Changes to an antibody Fv against the archaeal UPF0235 protein CMA63_03650

Target sequence, possibly a single domain of the protein: MTCRIAPICRLINGQVVWLNVALASCIQSTLDGAVLIDVEVLPGSKRQGIIGFNQWRGKLTVAVRAEARNGMANQAVVHVMATSLSLSTSKMHVVSGAKSRIKKVRIEGVHSDHLIEKITTLVEG

Starting Fv: VH: QVQLQQSGAELVRPGTSVKVSCKASGYTFTVYSIEWIKQRPGQGLEWIGVIYPRLGETNYNEKFRVKATLTADKSSSTAYMQLSSLTSDDSAVYFCARGSGDYWGQGTLVTVSA VL: DIVMTQAAPSVPVTPGESVSISCRSSKSLLESSGNNQLFWFLQRPGQSPQVLIYRGSNRFSGVPDRFSGSGSGTAFTLRISRVEAEDVGVYYCMQGIESPPTFGSGTRLEIK

Here is the predicted structure of the unmutated complex.
Amino acid sequence: MTCRIAPICRLINGQVVWLNVALASCIQSTLDGAVLIDVEVLPGSKRQGIIGFNQWRGKLTVAVRAEARNGMANQAVVHVMATSLSLSTSKMHVVSGAKSRIKKVRIEGVHSDHLIEKITTLVEG
Amino acid sequence: QVQLQQSGAELVRPGTSVKVSCKASGYTFTVYSIEWIKQRPGQGLEWIGVIYPRLGETNYNEKFRVKATLTADKSSSTAYMQLSSLTSDDSAVYFCARGSGDYWGQGTLVTVSA
Amino acid sequence: DIVMTQAAPSVPVTPGESVSISCRSSKSLLESSGNNQLFWFLQRPGQSPQVLIYRGSNRFSGVPDRFSGSGSGTAFTLRISRVEAEDVGVYYCMQGIESPPTFGSGTRLEIK
């Protein structure tokens, strides 16, 4: 059964799939087989983690303890994301926004569908 | 059907506190942030802050950092904003909005009167 | 904070005609990925704001195609073709590139 009247509403296995549509707006596959993900960093946080999603900015929000100064936020973002998703830090790089809270992270060795599934499981738990 | 249902209007005295609720339904509460916006007549819209319900992390507009406290209860899918040390400048309509800005609550009028 | 300027506090329009609403920012809203973190909202009388346009030019689901967003960097335009009576209200732009997000002062669309 398809939800033809509400274009942001998809029924898959009898469930509304709002999260997967929202995450697809911040995740992009590359021609060479990597994935790019748009991230907003919340620096100086008491807890670290992937903490949610902002659809209107098209960003996955990542909280880090590091302050935004000194470029250490880039290493912190990569570490938090790799740890949260059980992926290698050597396969993750900040490729845009090095001095900005808005960053693009390149992830090698994972398909976008699998990345979406990993993130979905994490933020829904 | 995504809905954000806010608590009713409040008439309160200066120097007291008020707590506004925002109950979310129709989506998974932990996935999206909840943002709070103030609207006074003739003053437009001011962003107060955001809460990420999954871990309870917040970020505030510095203008409101002492005035407002944002919390969320995952078990009831409800976000809260507490305003402290109320003055007449706090009289306004307060909105919650899902972080995408795609769904807004109906607004809660707070009136601070001696 | 980024200042968002909507120079026209109101714009009169005859139904069926087109209008443009301008918004300028004190700092570029263009992120390195090529997206502009600029949003348009409509607040109809007695209602909550509703999103019309996100990230510069993308129409939100259910928004008629007579609404279009354009511009980049520091200058943005919302165009409304074939204005209808239901389009009356206040239009706000907002930036989402830096915290705190900030809104323009609003432009009221009025039917002549």

In the starting model, the heavy chain covers a largely hydrophobic surface formed by target strand residues I51 and F53 and helix residues L19, L122 and V123, and reaches the loop at target R47. Target W56 sits between the two antibody chains, while the light chain meets target R57, K59 and S96. Numbering is sequential along each chain.

All structures and outcomes here are computed predictions, with no experimental check. Each round changes the template, meaning the best design so far, and is compared with it.

Round 1 makes heavy-chain R54Q + L55V together with light-chain I97L, and the variant underperforms in silico. In the template, heavy-chain R54 hydrogen-bonds to the backbone of target I50 and L122, heavy-chain L55 lies against target I51, and light-chain I97 grazes target I102. The variant cannot be placed reliably on the target, so its contacts are unknown and no single change can be blamed. The template stays.

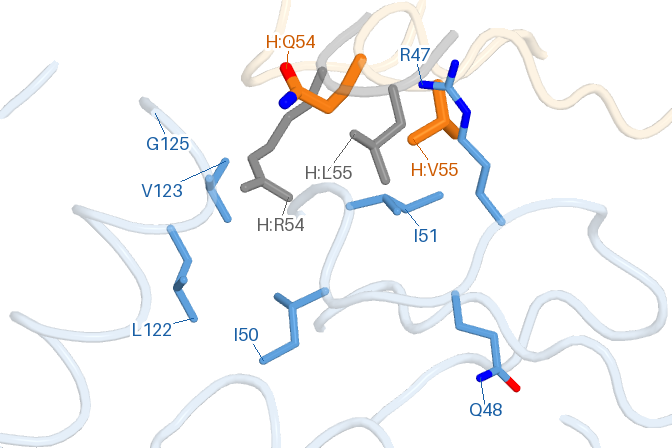
Heavy-chain R54Q + L55V near target R47, I50, I51, L122 and V123, with old side chains gray, new ones orange and target residues blue. These views use one predicted model apiece and draw its polar contacts as dashes; only those that persist from model to model count as bonds in the text.

Round 2 tries heavy-chain N59S in CDR-H2, and predicted affinity rises. The asparagine only brushes target L42 and R101, and the smaller serine keeps just the faint contact with L42. These contacts do not explain the gain. The change enters the template.

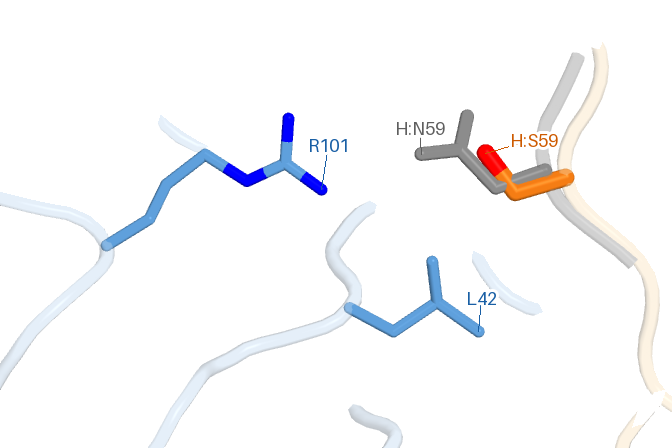
Heavy-chain N59S beside target L42 and R101.

Round 3 brings in heavy-chain R54L, which outperforms the template in silico. Leucine gives up the arginine's hydrogen bonds to the backbone of target I50 and L122 and rests against target I51 and V123. Elsewhere, the backbone of light-chain G96 gains a hydrogen bond to target R57. A nonpolar side chain probably suits this patch because it covers hydrophobic surface without the cost of partly burying a charge. The leucine is kept.

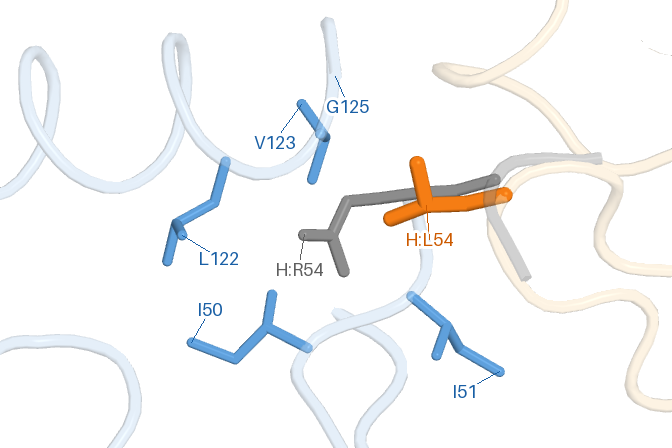
Heavy-chain R54L among target I50, I51, L122 and V123.

Round 4 combines light-chain E31D + S33T + G34N in CDR-L1, and predicted affinity goes up. Light-chain D31 preserves the salt bridge to target K59 and adds packing against target I102. Where the serine hardly reached K59, light-chain T33 hydrogen-bonds to it and contacts target D38 and K104. Light-chain position 34 has no stable contact before or after. The neighboring light-chain S32 gains hydrogen bonds through its backbone to target S96, and to the backbone of target I102. The loop appears to seat more closely, though the credit belongs to the group. All three changes carry forward.

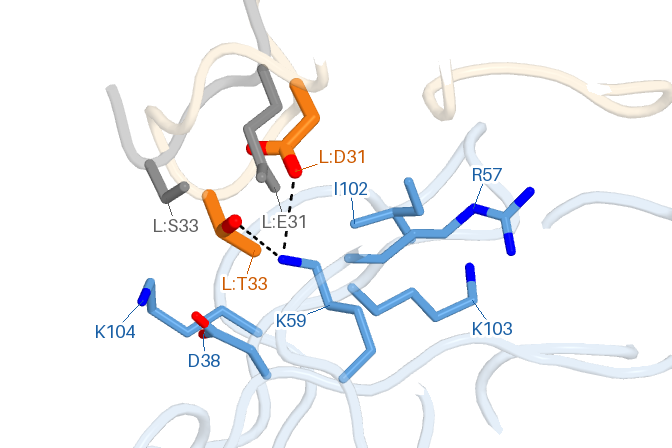
Light-chain E31D + S33T with target D38, K59, I102 and K104.

In round 5, light-chain I97W in CDR-L3 underperforms in silico. Tryptophan turns the isoleucine's marginal contact with target I102 into real packing, yet the extra contact brings no benefit. A bulky ring may be a poor match beside the polar S100 and R101 of this target loop. The change is dropped.

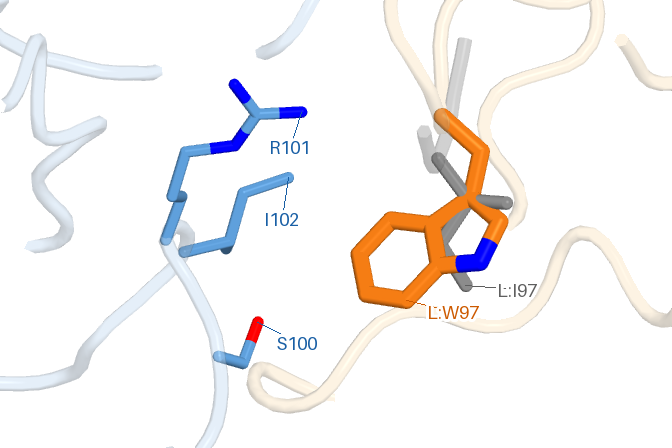
Light-chain I97W next to target S100, R101 and I102.

Round 6 tests light-chain S99P, and predicted affinity is essentially unchanged. Proline lies against target R101, which serine only skims, but the closer contact gives no clear advantage. The template retains serine.

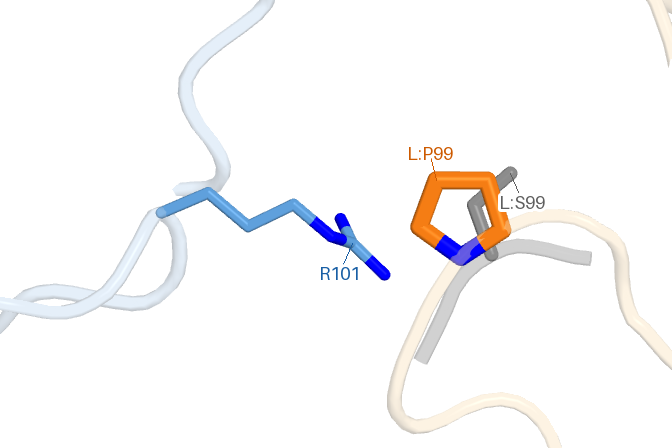
Light-chain S99P beside target R101.

With light-chain I97E in round 7, predicted affinity rises. In place of the faint contact with target I102, the backbone of light-chain E97 hydrogen-bonds to target R101, as does that of light-chain G96. No salt bridge is modelled, but a negative charge near this arginine is plausibly favorable. This variant becomes the template.

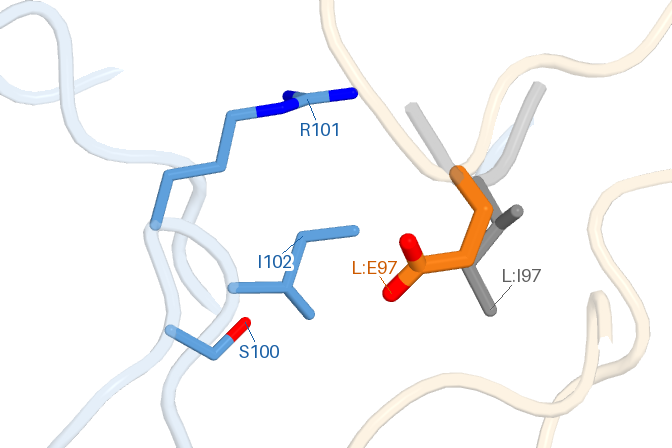
Light-chain I97E with target S100, R101 and I102.

Round 8 makes light-chain E97L, and predicted affinity falls. The backbone hydrogen bond to target R101 survives, so that bond alone cannot account for glutamate's advantage. Glutamate has now done better than isoleucine and leucine, and tryptophan worse than isoleucine, which suggests that charge or polarity matters more here than hydrophobic contact. Glutamate stays.

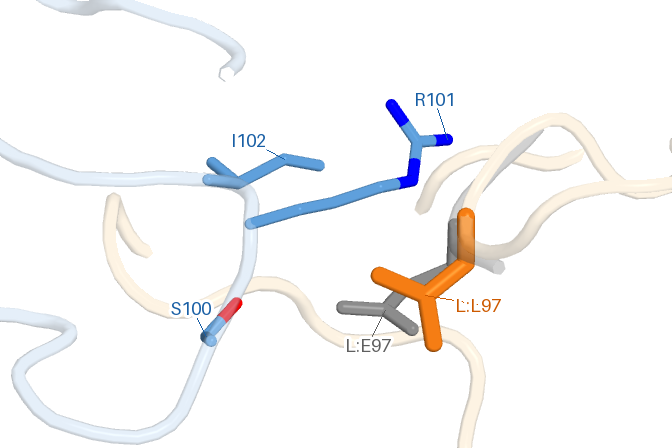
Light-chain E97L alongside target S100, R101 and I102.

Round 9 applies heavy-chain T28L + Y32W + Y52M, which underperforms in silico by a wide margin. In the template, heavy-chain T28 hydrogen-bonds to target Q15 and touches target E124, heavy-chain Y32 rests on target F53, and heavy-chain Y52 covers target L42, I51 and T61. The variant has no dependable binding pose. Losing a hydroxyl, enlarging one ring and removing another could each disturb the fit, and the round cannot separate them. None is kept.

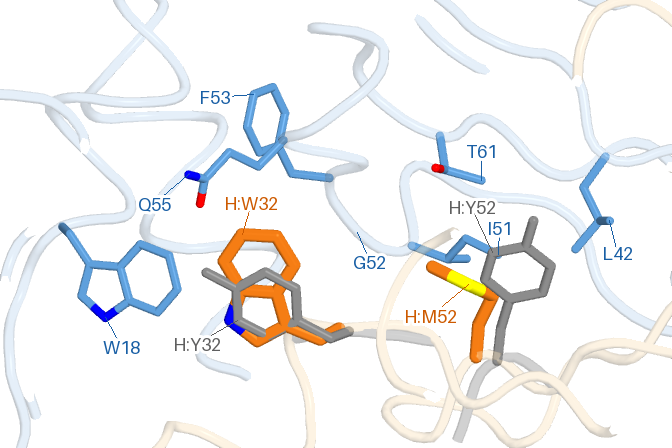
Heavy-chain Y32W + Y52M near target L42, I51, F53 and T61.

Round 10 joins heavy-chain E35I + E57R with light-chain F39Y, and predicted affinity falls steeply. In the template, heavy-chain E35 now only grazes target R57, heavy-chain E57 lies along target S45 to R47 and hydrogen-bonds to the backbone of K46 and R47, and light-chain F39 contacts target W56 and R57. The variant's position on the target is too uncertain to read. Reversing a charge beside a basic loop is a reasonable suspect, but it is not tested alone. The template is unchanged.

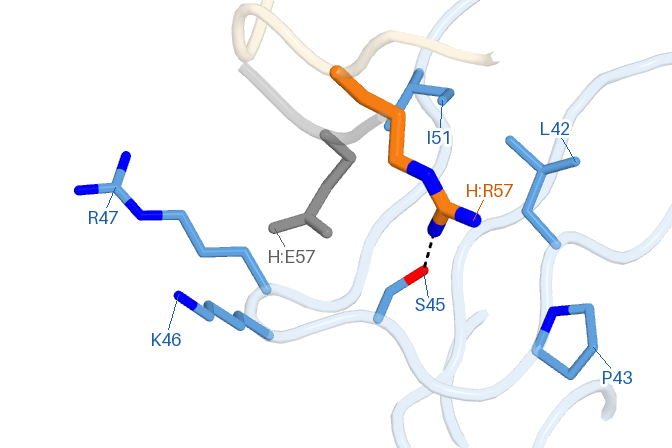
Heavy-chain E57R by target S45, K46 and R47.

Round 11 introduces light-chain P101I, and the variant underperforms in silico. Proline makes no lasting contact with the target, and isoleucine merely brushes target R57. The contacts offer little explanation, although proline may help hold CDR-L3 in shape. It remains in place.

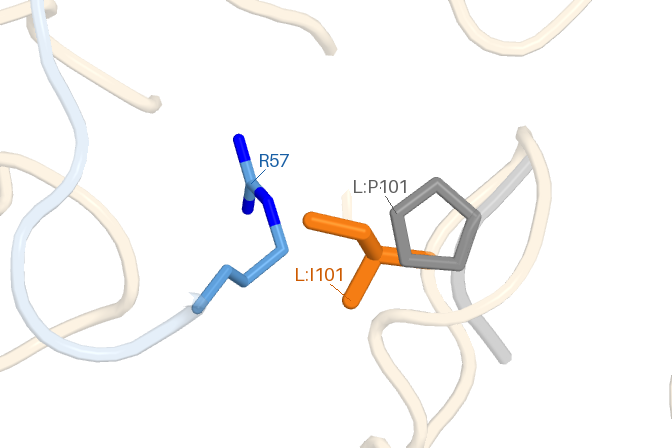
Light-chain P101I near target R57.

For light-chain S32G in round 12, predicted affinity drops. Glycine keeps the backbone hydrogen bond to target S96 but has no hydroxyl to bond with the backbone of target I102. Light-chain T33 and Q37 pick up packing on target K103 and I102, respectively, while heavy-chain E57 loses target S45 and light-chain R55 loses its bond to the backbone of target Q55. The serine probably anchors CDR-L1, and it is retained.

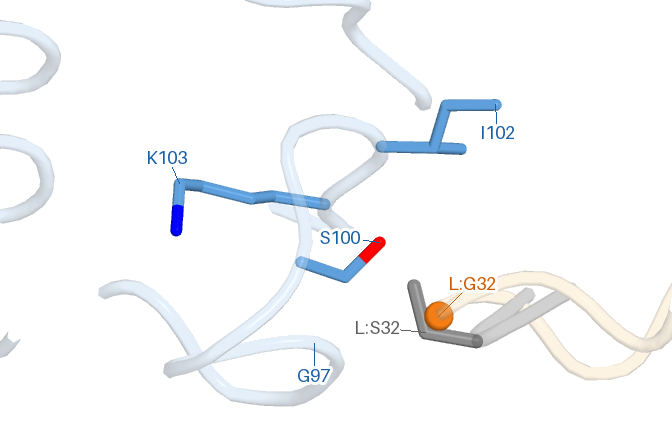
Light-chain S32G with target G97, S100, I102 and K103.

Round 13 combines heavy-chain D102P with light-chain S32Y + R55M, and the variant underperforms heavily in silico. Heavy-chain D102 hydrogen-bonds to and packs against target W56, whereas proline hardly reaches target Q55. Light-chain Y32 trades the serine's hydrogen bonds for packing on target G97 and S100. Light-chain M55 still touches target R57 but lacks the arginine's packing on W56 and its bonds to the backbone of target Q55 and W56. Other heavy-chain contacts rearrange, with both gains and losses. Removing so much polar anchoring probably hurts, though the share of each change is unknown. All three are discarded.

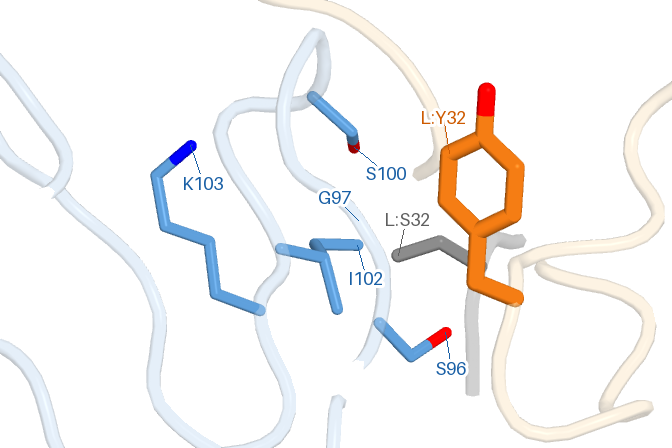
Light-chain S32Y among target S96, G97, S100 and I102.

In round 14 the change is heavy-chain L55G, and predicted affinity falls sharply. Leucine lies against target R47 and I51, while glycine has only a trace of contact with R47. Heavy-chain E57 now touches I51 but loses target S45 and its hydrogen bond to the R47 backbone. The leucine seems both to cover hydrophobic surface and to keep its neighbor positioned, so a single substitution disturbs a wider area. The template keeps it.

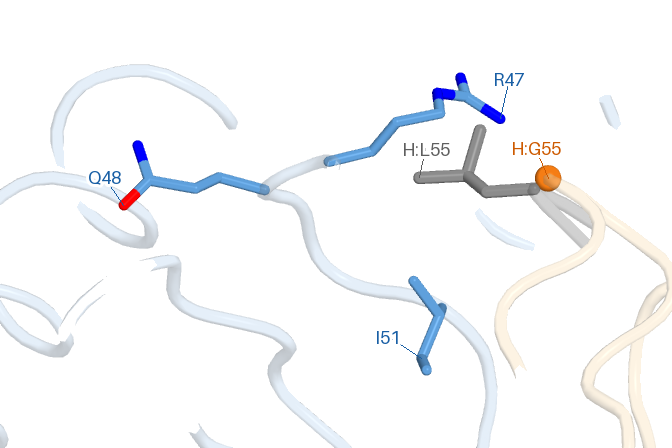
Heavy-chain L55G beside target R47, Q48 and I51.

Round 15 tries heavy-chain L54K, which underperforms the template in silico. Lysine maintains the packing on target I51 and V123 and adds hydrogen bonds to the backbone of target L122 and G125. Like the original arginine, it makes polar contacts that leucine cannot and still does less well, supporting the inference that a positive charge is costly on this patch. Leucine stays.

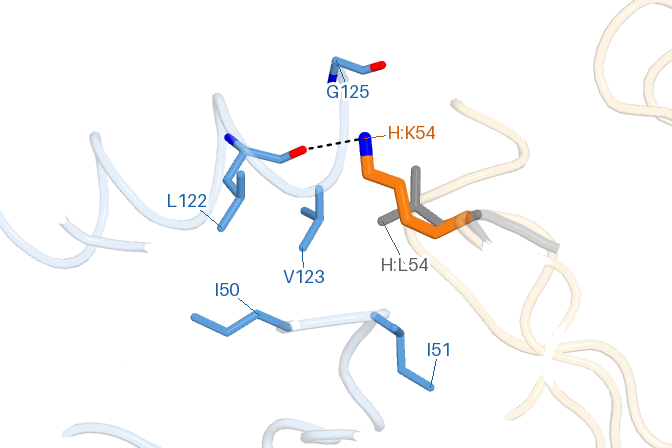
Heavy-chain L54K with target I51, L122, V123 and G125.

Round 16 makes light-chain R55I in CDR-L2, and predicted affinity declines. Isoleucine still packs against target W56 and R57, but the hydrogen bonds to the backbone of target Q55 and W56 disappear. Here the arginine's bonds appear worth having, perhaps because the target loop presents carbonyls that need a donor. The change is not adopted.

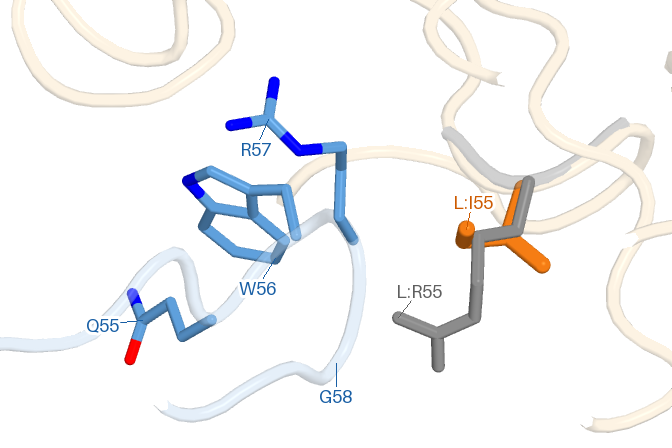
Light-chain R55I at target Q55, W56 and R57.

In round 17, light-chain Y54S, a framework change, underperforms in silico. The tyrosine ring lies against target W56, which the short serine scarcely reaches. The likely cost is the loss of one wall around the tryptophan. Tyrosine is retained.

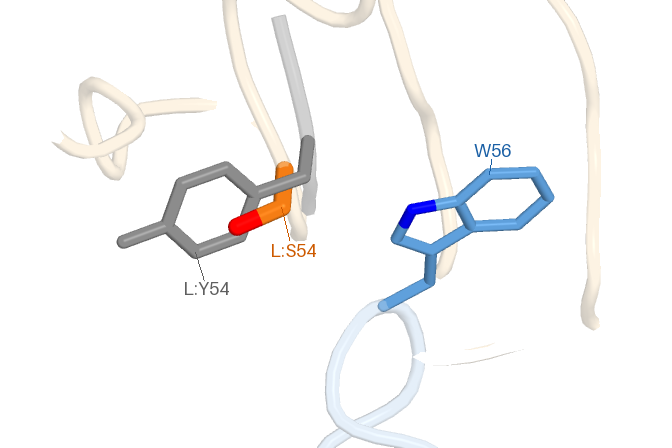
Light-chain Y54S next to target W56.

The best design overall is the template from round 7, carrying heavy-chain R54L + N59S and light-chain E31D + S33T + G34N + I97E. It far outperforms the starting Fv in silico, and its interface is predicted with confidence.

Final Fv: VH: QVQLQQSGAELVRPGTSVKVSCKASGYTFTVYSIEWIKQRPGQGLEWIGVIYPLLGETSYNEKFRVKATLTADKSSSTAYMQLSSLTSDDSAVYFCARGSGDYWGQGTLVTVSA VL: DIVMTQAAPSVPVTPGESVSISCRSSKSLLDSTNNNQLFWFLQRPGQSPQVLIYRGSNRFSGVPDRFSGSGSGTAFTLRISRVEAEDVGVYYCMQGEESPPTFGSGTRLEIK

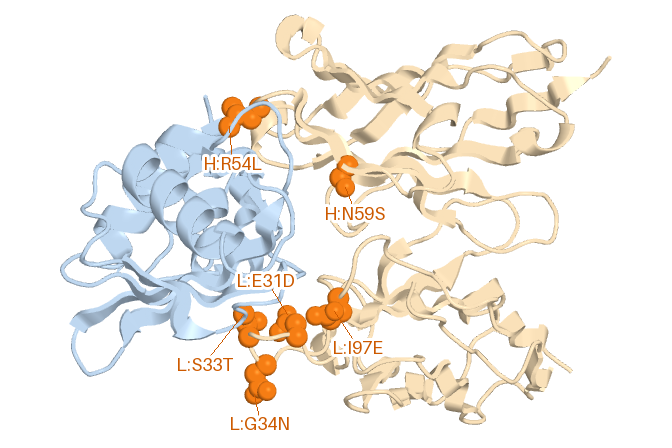
The whole final complex, with the target pale blue, the binder pale orange and side chains that differ from the start as orange spheres.

Against this target, the predictions favor nonpolar cover over I51 and V123, supplied by leucines at heavy-chain 54 and 55. They disfavor a positive charge at the first position and, strongly, glycine at the second. Heavy-chain Y32 and Y52 supply aromatic packing nearby, and heavy-chain E57 holds the backbone of target K46 and R47, although these three are only changed in combinations.

Around target W56, the predictions favor an aromatic ring at light-chain 54 and a hydrogen-bond donor such as arginine at light-chain 55, with light-chain F39 and F60 and heavy-chain D102 completing the enclosure. Toward target K59, R101 and I102, they favor acidic and small hydroxyl-bearing residues: light-chain D31 and T33 as part of their group, S32 for its bond to the target backbone, and E97 rather than a hydrophobic side chain. Proline is preferred to isoleucine at light-chain 101, and serine to asparagine at heavy-chain 59, despite little direct contact. The changes to avoid are those that put charge on the hydrophobic patch, remove packing from target I51 or W56, or strip hydrogen bonds from the target's loops.